A methionine on one strand of the spore coat protein from the Parcubacteria group sits at the centre of this site, with an arginine, a lysine and several hydrophobic side chains around it. The binder is a 67-residue minibinder.

Target sequence: MIQGVAIKKVTAHKSEDGFFAELAKAGEEIFHEIRQTSYSETSAGAIKAFHNHKEYWEMWCVIKGRAKIVLADIREDSPTKGEIEVVMTGEGDMKVIAIPPGVAHGYQVLGTTPMGIIYHAGKEYDPANPGIEEIPHDSPMIGFDWSAV

Starting design: MKKIIDYMAVDDEDGTIELVLLAEDLSVIEEEFKAKGVKDATLDEEKQILTIIAEDGVYEIDLEELQ

Here is the predicted structure of the unmutated complex.
């Protein structure tokens, strides 16, 4: 398990009219400062990886469709350096994933429907200085095989 | 054979269950089968058996046979 990664299993409180779910609450282990919340939808089968943020945490929750979330510890001084973690999540099995600064992260959409994901970031996006490192999804630096599905 | 270490079992439309399996080599296997409503699921990693409790019965899946 990658050091500092935390995963909360989300409880959906169902009723005849839908459901209610609490995602992230201050004081929970997975909770980190939120400076911006964003949402994206991605087509089935698409890969969006890898991004790395050295200065802030993110919290992720897949709320529509299904994805495999891939985390890679590329931190120089980490006791878990070189570890890769895969988290399967989405509708019917929602999770909040806390991603430490310096842990590379991305996903591939599973199934045949689009995937929707909420990002809570510890820094506001600044187009002049985004603070985001991009690493190719097939980079040998990480060594993850996305075709093995 | 790949050892399965994690799973996701969720209801899909049309009375099926979507089963997503994580192997030890980090590959993912997607399976689907006909069943009524997932209530619970349990993975026995040593035996490689996934037990799914559904509304219409209990399903015992031999994960070695899926491969």
């Amino acid at each position: 398990m990658i050091q500092g990664v935390a995963i909360k299993k989300v409880t959906a409180h169902k009723s005849e009219d839908g459901f209610f779910a609490e995602l992230a609450k201050a004081g929970e282990e997975i909770f980190h400062e939120i400076r911006q919340t964003s949402y994206s939808e991605t087509s089935a089968g698409a890969i969006k990886a890898f991004h790395n943020h050295k200065e802030y945490w993110e919290m992720w929750c897949v709320i529509k469709g299904r994805a495999k979330i891939v985390l890679a510890d590329i931190r120089e001084d980490s006791p878990t350096k070189g570890e890769i973690e895969v988290v399967m999540t989405g509708e019917g099995d929602m999770k909040v994933i806390a991603i430490p600064p310096g842990v590379a992260h991305g996903y591939q959409v599973l199934g045949t429907t689009p995937m929707g994901i909420i990002y809570h970031a510890g820094k506001e996006y600044d187009p002049a200085n985004p603070g985001i490192e991009e690493i190719p999804h097939d980079s040998p630096m990480i060594g993850f095989d996305w075709s093995a599905v | 054979m790949k050892k399965i270490i994690d799973y996701m079992a969720v209801d899909d439309e049309d009375g099926t269950i979507e089963l997503v399996l994580l192997a030890e080599d980090l590959s993912v296997i997607e399976e689907e089968f006909k069943a009524k409503g997932v209530k619970d699921a349990t993975l026995d990693e040593e035996k490689q058996i996934l037990t799914i409790i559904a509304e219409d019965g209990v399903y015992e899946i031999d994960l070695e046979e899926l491969q």

Every structure and every change in binding described here comes from computation, with nothing measured at the bench.

That methionine is target M88, and the starting design meets it with D6 and M8 from strand 1, V20 and L22 from strand 2, and V28 from strand 3. All mutations are in the binder, and each step is built on and compared with the incumbent, the best design so far.

## Step 1: V20A/L22P

On strand 2, V20 rests against target M88, and L22 against target V86 and M88. The variant is predicted to bind far worse and has no reliable pose. Alanine offers less hydrophobic surface, and proline probably disrupts the strand's backbone hydrogen bonding; either could be responsible.

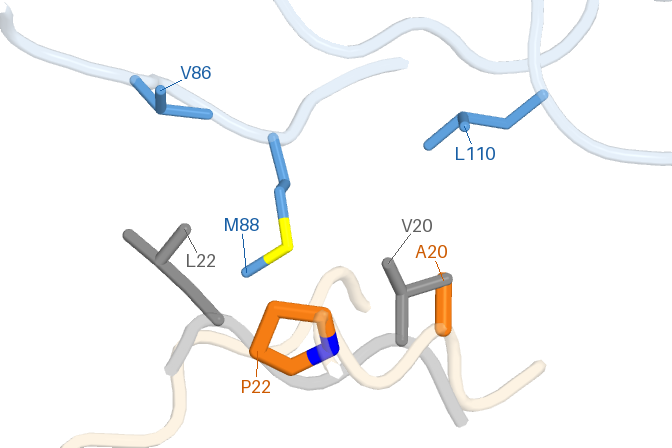
V20A/L22P overlaid on the incumbent's pose near target V86, M88 and L110, with old side chains gray, new ones orange and target residues blue. Throughout, dashed lines are the polar contacts of just the one model drawn; only those that persist from model to model count as bonds in the text.

## Step 2: M8W/L26K

M8 lies across target R66, M88, T89 and D93, while L26 on strand 3 covers target I84, V86 and F144. This pair scores far below the incumbent, with no dependable placement. Tryptophan may be too bulky, and lysine brings a charge to a hydrophobic patch.

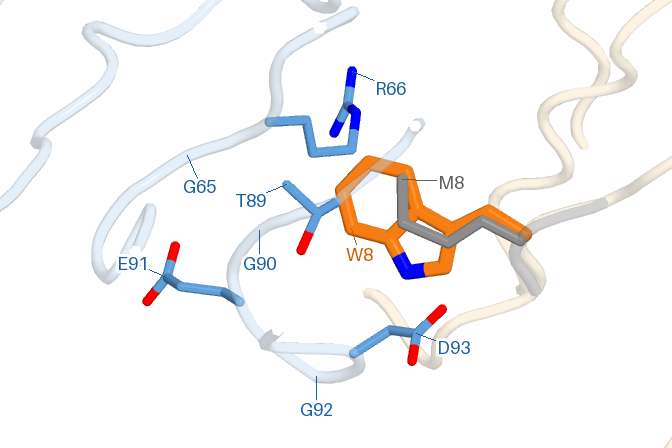
M8W beside target R66 and the stretch from T89 to D93.

## Step 3: D6E/L22F

Both original residues touch target M88, and L22 also reaches target V86. Predicted binding is far worse, and the binder's position becomes uncertain. A rigid ring may not fit where leucine does, though the longer acid could also contribute.

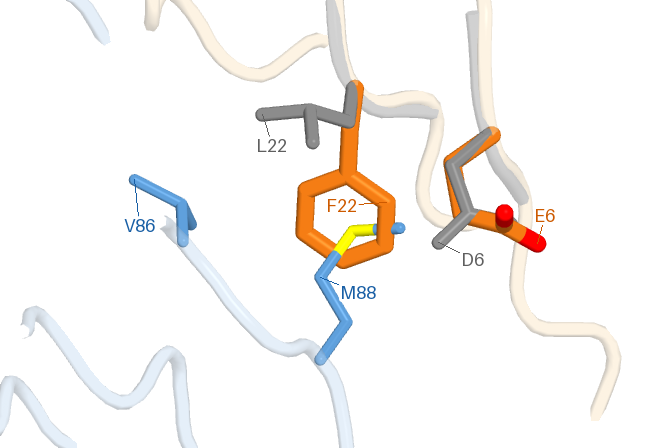
D6E/L22F superimposed on the incumbent's pose, with target V86 and M88.

## Step 4: D6L/V28M

D6 leans on target M88, and V28 on target K68 and M88. The result falls far below the incumbent. No trustworthy pose is available to explain it, but adding hydrophobic bulk around target M88 is evidently not enough.

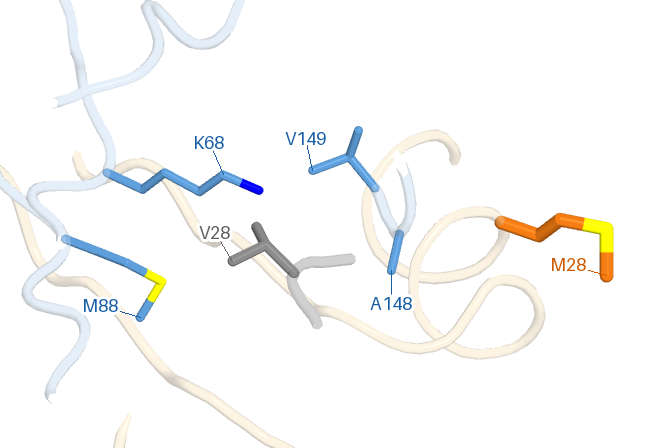
V28M in the incumbent's pose, near target K68, M88, A148 and V149.

## Step 5: D6E/E30L

D6 contacts target M88; E30, on strand 3, lies against target L110 and hydrogen-bonds to the backbone of target G111. The variant is predicted to bind worse.

E6 stays on target M88 and adds a salt bridge to target K95. L30, whose side chain cannot hydrogen-bond, only grazes target G111, and binder V28 loses target K68. The losses on strand 3 seem to outweigh the new charge pair.

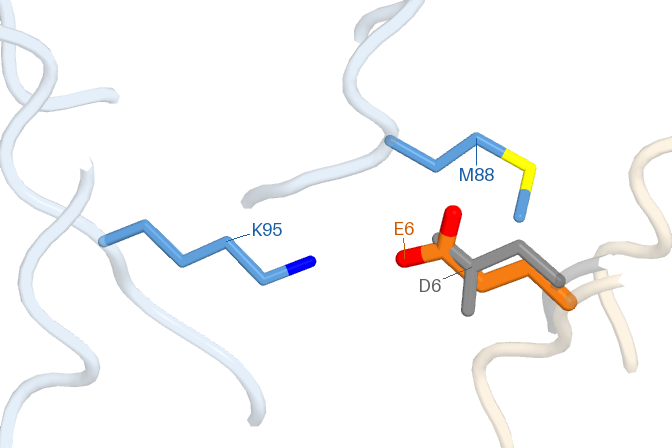
D6E with target M88 and K95.

## Step 6: M8F/E18I

M8 and strand 2's E18 both meet target R66, with M8 extending over target M88, T89 and D93. Replacing them scores far below the incumbent and leaves no credible complex. Phenylalanine may lack the flexibility this spot needs, while isoleucine removes a negative charge beside the arginine.

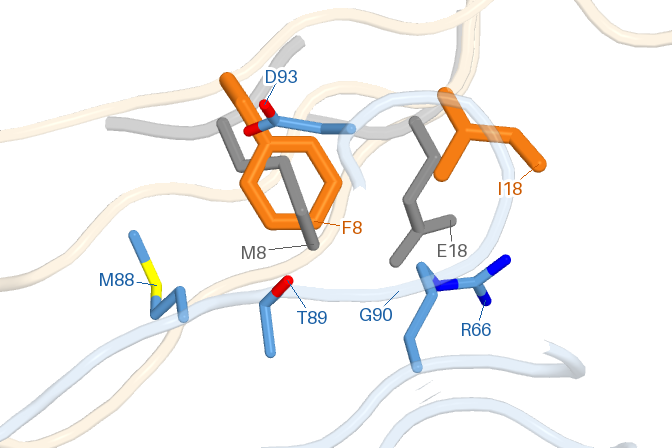
M8F/E18I among target R66, M88, T89 and D93.

## Step 7: L21Y/L22Y

Of these strand 2 neighbours, L21 only brushes target M88, whereas L22 sits against target V86 and M88. The double tyrosine is predicted to bind far worse, with no settled pose. Y22 may crowd the interface. Because side chains alternate faces along a strand, Y21 could instead disturb the binder's own packing.

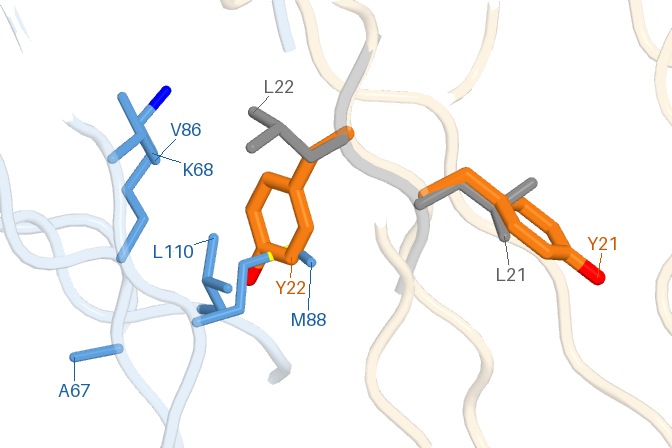
L21Y/L22Y placed in the incumbent's pose beside target K68, V86, M88 and L110.

## Step 8: D6T/E18D

D6 touches target M88, and E18 touches target R66. The variant lands far below the incumbent and cannot be placed with confidence. A shorter acid might reach the arginine less well, but the contacts do not explain so large a loss.

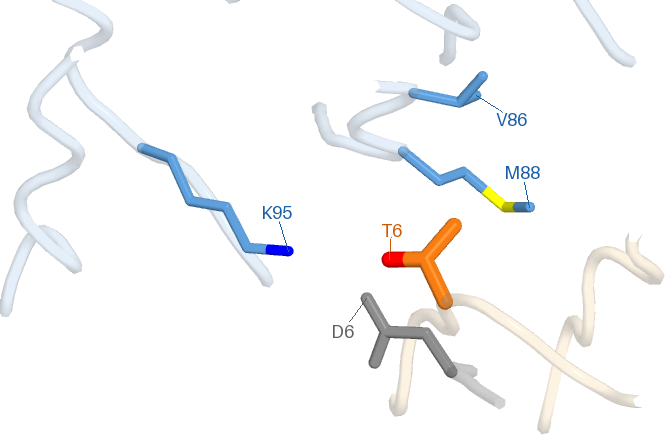
D6T near target V86, M88 and K95.

## Step 9: L22M/V28I

L22 spans target V86 and M88, and V28 spans target K68 and M88. Binding is predicted to be worse. Both new side chains keep the same partners, so no lost contact accounts for the drop. Exact shape probably matters here as well as hydrophobicity.

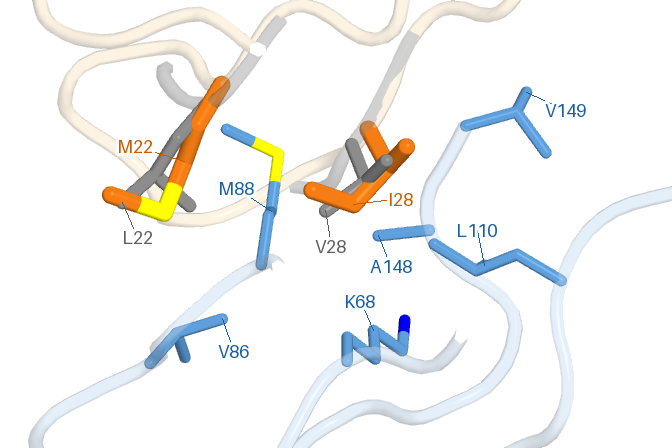
L22M/V28I with target K68, V86, M88 and L110.

## Step 10: V20F/E65K

V20 contacts target M88, while E65 sits in a loop with no lasting hold on the target. The variant scores above the starting design and becomes the incumbent, carrying both mutations forward.

F20 keeps target M88 and extends to target R66, L110 and G111. Binder V10 now also rests on target R66, and D11 gains a backbone hydrogen bond with it. In exchange, binder D6, E18 and V28 lose their packing against target M88, R66 and K68, respectively. The ring probably fills space that valine leaves open. Since K65 also lacks a stable contact, V20F is the likelier cause, though it is not tested alone.

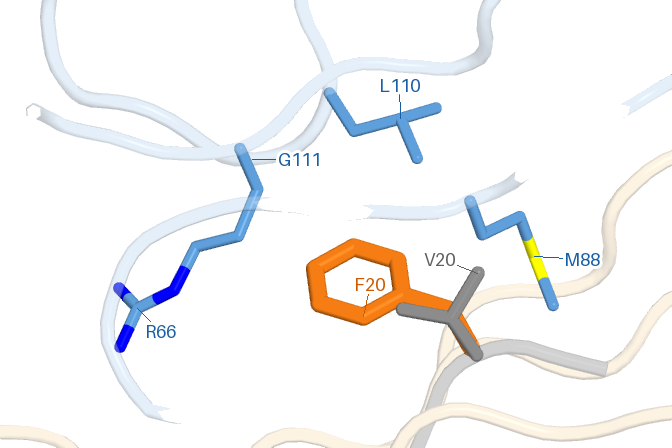
V20F among target R66, M88, L110 and G111.

## Step 11: Y7D/F20H

Y7 on strand 1 skims target M88, and F20 covers target R66, M88, L110 and G111. Against the new incumbent, this pair is predicted to bind far worse, and no reliable pose emerges. Histidine's smaller, polar ring may suit the patch poorly, and aspartate may destabilize strand 1.

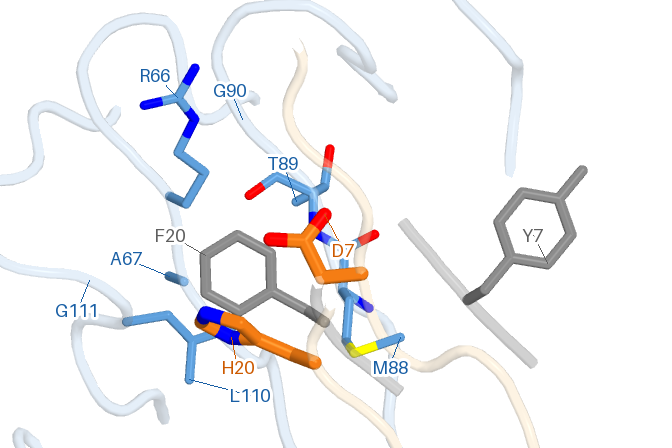
Y7D/F20H overlaid on the incumbent's pose, near target R66, M88, L110 and G111.

## Step 12: F20I/E30L

F20 reaches from target R66 and M88 to L110 and G111, where binder E30 hydrogen-bonds to the backbone. The variant scores far below the incumbent.

I20 keeps the ring's partners except target G111, and L30 makes only glancing contact with target G111 and V149. Binder K2 loses its hydrogen bond to the target V149 backbone. There are gains: M8 meets target G90, E18 returns to target R66, and V28 bonds backbone to backbone with target A148. These apparently cannot offset a looser hold around target G111, to which both mutations contribute.

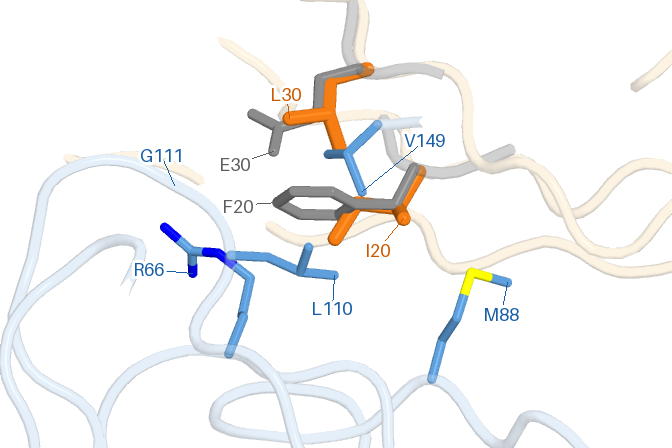
F20I/E30L with target R66, M88, L110, G111 and V149.

## Step 13: D11S/V28F

D11 on strand 1 makes a backbone hydrogen bond with target R66, and V28 sits on target M88. The prediction is for far worse binding. S11 loses the bond and scarcely reaches the arginine. F28 leaves target M88 for K68 and L110, and its backbone bonds to that of target A148. The surrendered contacts are probably worth more than their replacements.

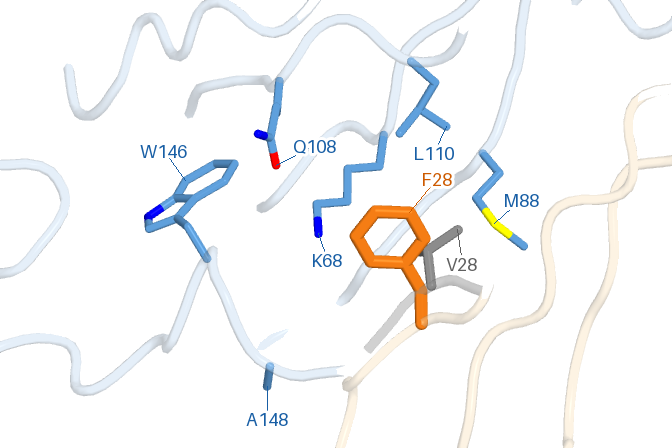
V28F near target K68, M88, L110 and A148.

## Step 14: L21W/V28A

L21 has only marginal contact with target M88, while V28 presses against it. This combination scores far below the incumbent, without a convincing pose. Alanine may leave a gap beside the methionine, and tryptophan may strain the binder's fold.

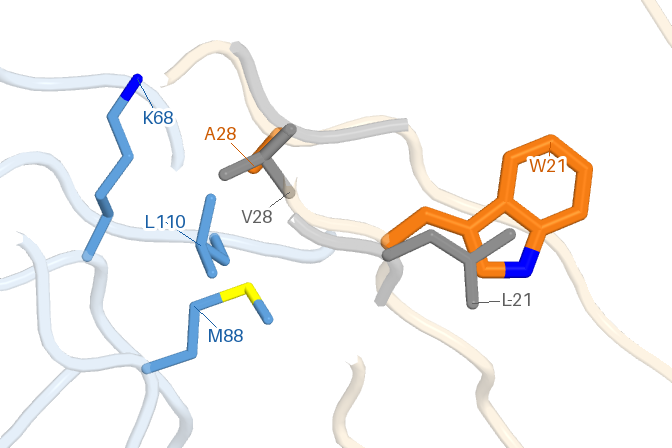
L21W/V28A with target K68, M88 and L110.

## Step 15: D6L/V28W

In the incumbent, D6 merely grazes target M88 and V28 lies against it. The variant is predicted to bind far worse, and its placement is unresolved. Tryptophan is plausibly too large for valine's place, although D6L, also present in step 4, cannot be ruled out.

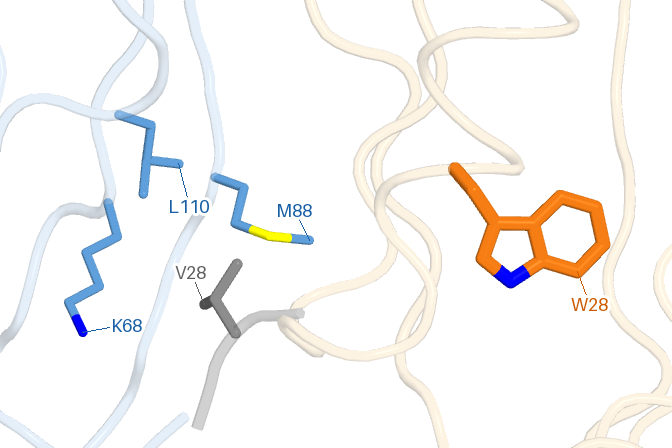
V28W superimposed on the incumbent's pose beside target K68, M88 and L110.

## Step 16: M8K/D11E

M8 touches target R66, M88, T89 and D93, and D11 has its backbone hydrogen bond with target R66. The pair comes in far below the incumbent, with no dependable pose. Lysine is flexible like methionine, but its charge may be unwelcome beside the arginine; E11's share is unknown.

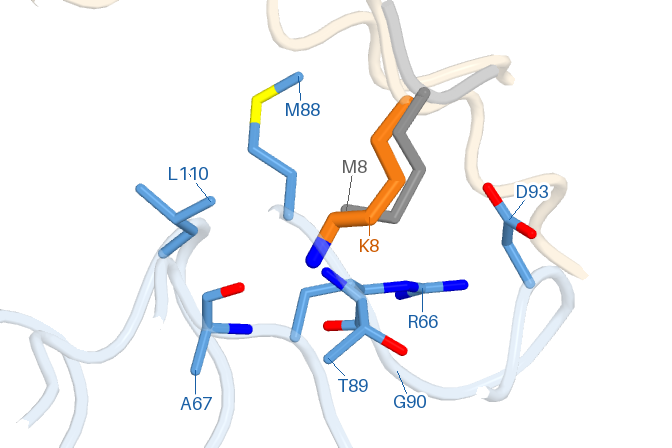
M8K in the incumbent's pose, among target R66, M88, T89 and D93.

## Step 17: T42S/I52V

T42 on strand 4 and I52 on strand 5 have no persistent contact with the target. The variant is predicted to bind better, and both mutations join V20F/E65K in the incumbent.

Neither new residue engages the target, and binder E18 loses a salt bridge with target R66, so the contacts do not explain the gain. Each side chain is one carbon smaller, which might subtly change how the binder folds or presents its strands.

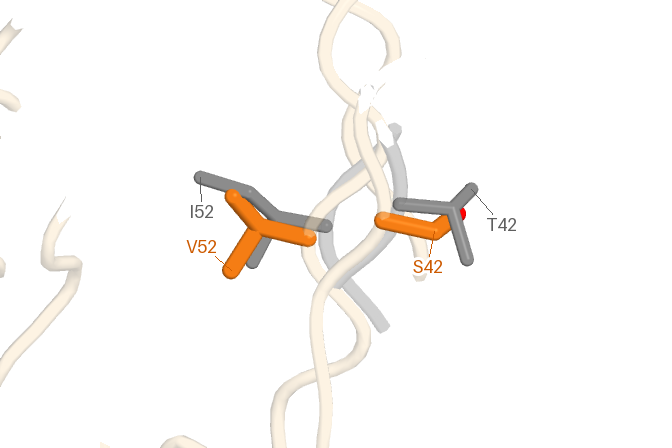
T42S/I52V, with no target residue near enough to be drawn.

## Step 18: D12Y/L22I

D12 on strand 1 lightly brushes target R66, and L22 covers target V86 and M88. This variant scores far below the updated incumbent and yields no credible complex. Isoleucine branches closer to the backbone than leucine and may fit differently, though the tyrosine could equally be at fault.

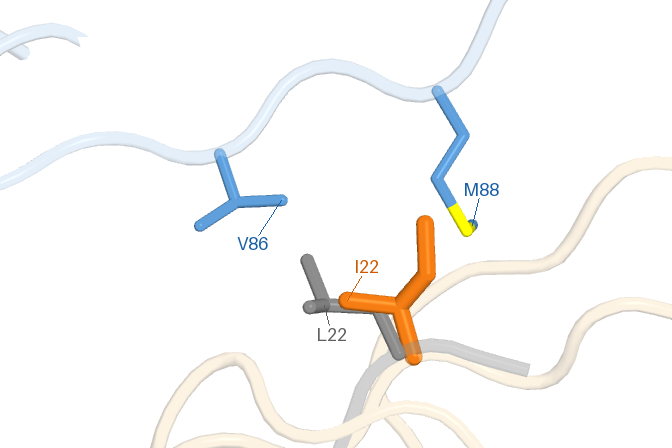
L22I overlaid on the incumbent's pose, with target V86 and M88.

## Step 19: Y7F/L22H

Y7 sits at the fringe of target M88 and D93, while L22 rests on target V86 and M88. Predicted binding is far worse.

H22 retains leucine's partners, and F7 still skims target M88. Binder V28 gains target K68 and L110, but F20 loses target M88. A polar ring on this hydrophobic surface may be costly in itself and may also shift the neighbouring packing.

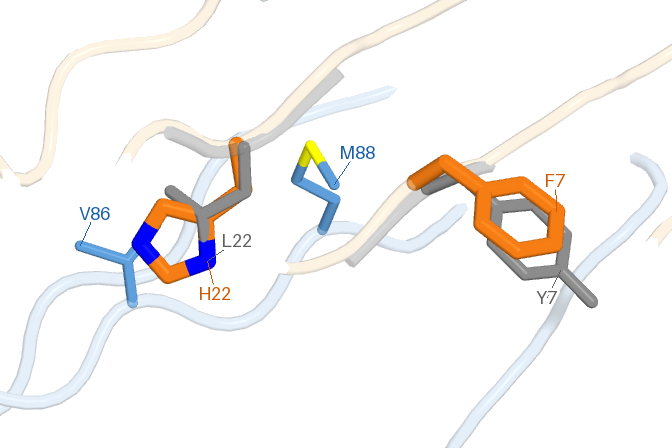
Y7F/L22H beside target V86 and M88.

## The final design

The best design overall is the one from step 17, V20F/T42S/I52V/E65K. It is predicted to bind far better than the start, and its interface is modelled with confidence.

Final sequence: MKKIIDYMAVDDEDGTIELFLLAEDLSVIEEEFKAKGVKDASLDEEKQILTVIAEDGVYEIDLEKLQ

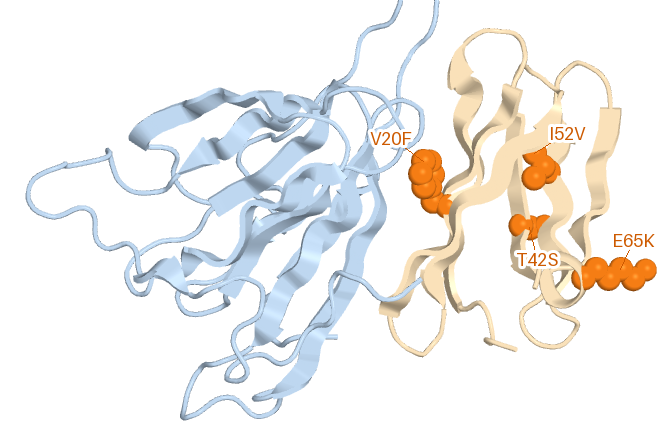
The whole final complex, with the target pale blue, the binder pale orange and the side chains that differ from the start as orange spheres.

## What the target wants

The predictions favor closely fitted hydrophobic side chains around target M88, supplied by binder positions 8, 20, 22 and 28. Because mutations always come in pairs here, each preference is an inference.

At position 20 they favor phenylalanine, which links target M88 to R66, L110 and G111; designs with smaller or more polar residues there score lower. Position 8 does best with flexible, uncharged methionine, position 22 with leucine and position 28 with valine. Even the conservative L22M/V28I is predicted to weaken binding.

Around that centre, the favored design keeps L26 on the hydrophobic patch of target I84, V86 and F144. V10 lies against target R66 and G92, and D11 makes its backbone hydrogen bond with target R66. At the target's C-terminus, binder S27 rests on A148 and V149, and binder K2 bonds to the V149 backbone. E30 is not among the main final contacts, but both variants carrying E30L score below their incumbents.

The predictions argue against aromatic rings at 8, 22 and 28, lysine at 8 or 26, and proline in strand 2. They also give little reason to trade contacts at target M88 or G111 for new ones elsewhere. Small changes away from the interface can raise predicted binding, even when the contacts offer no explanation.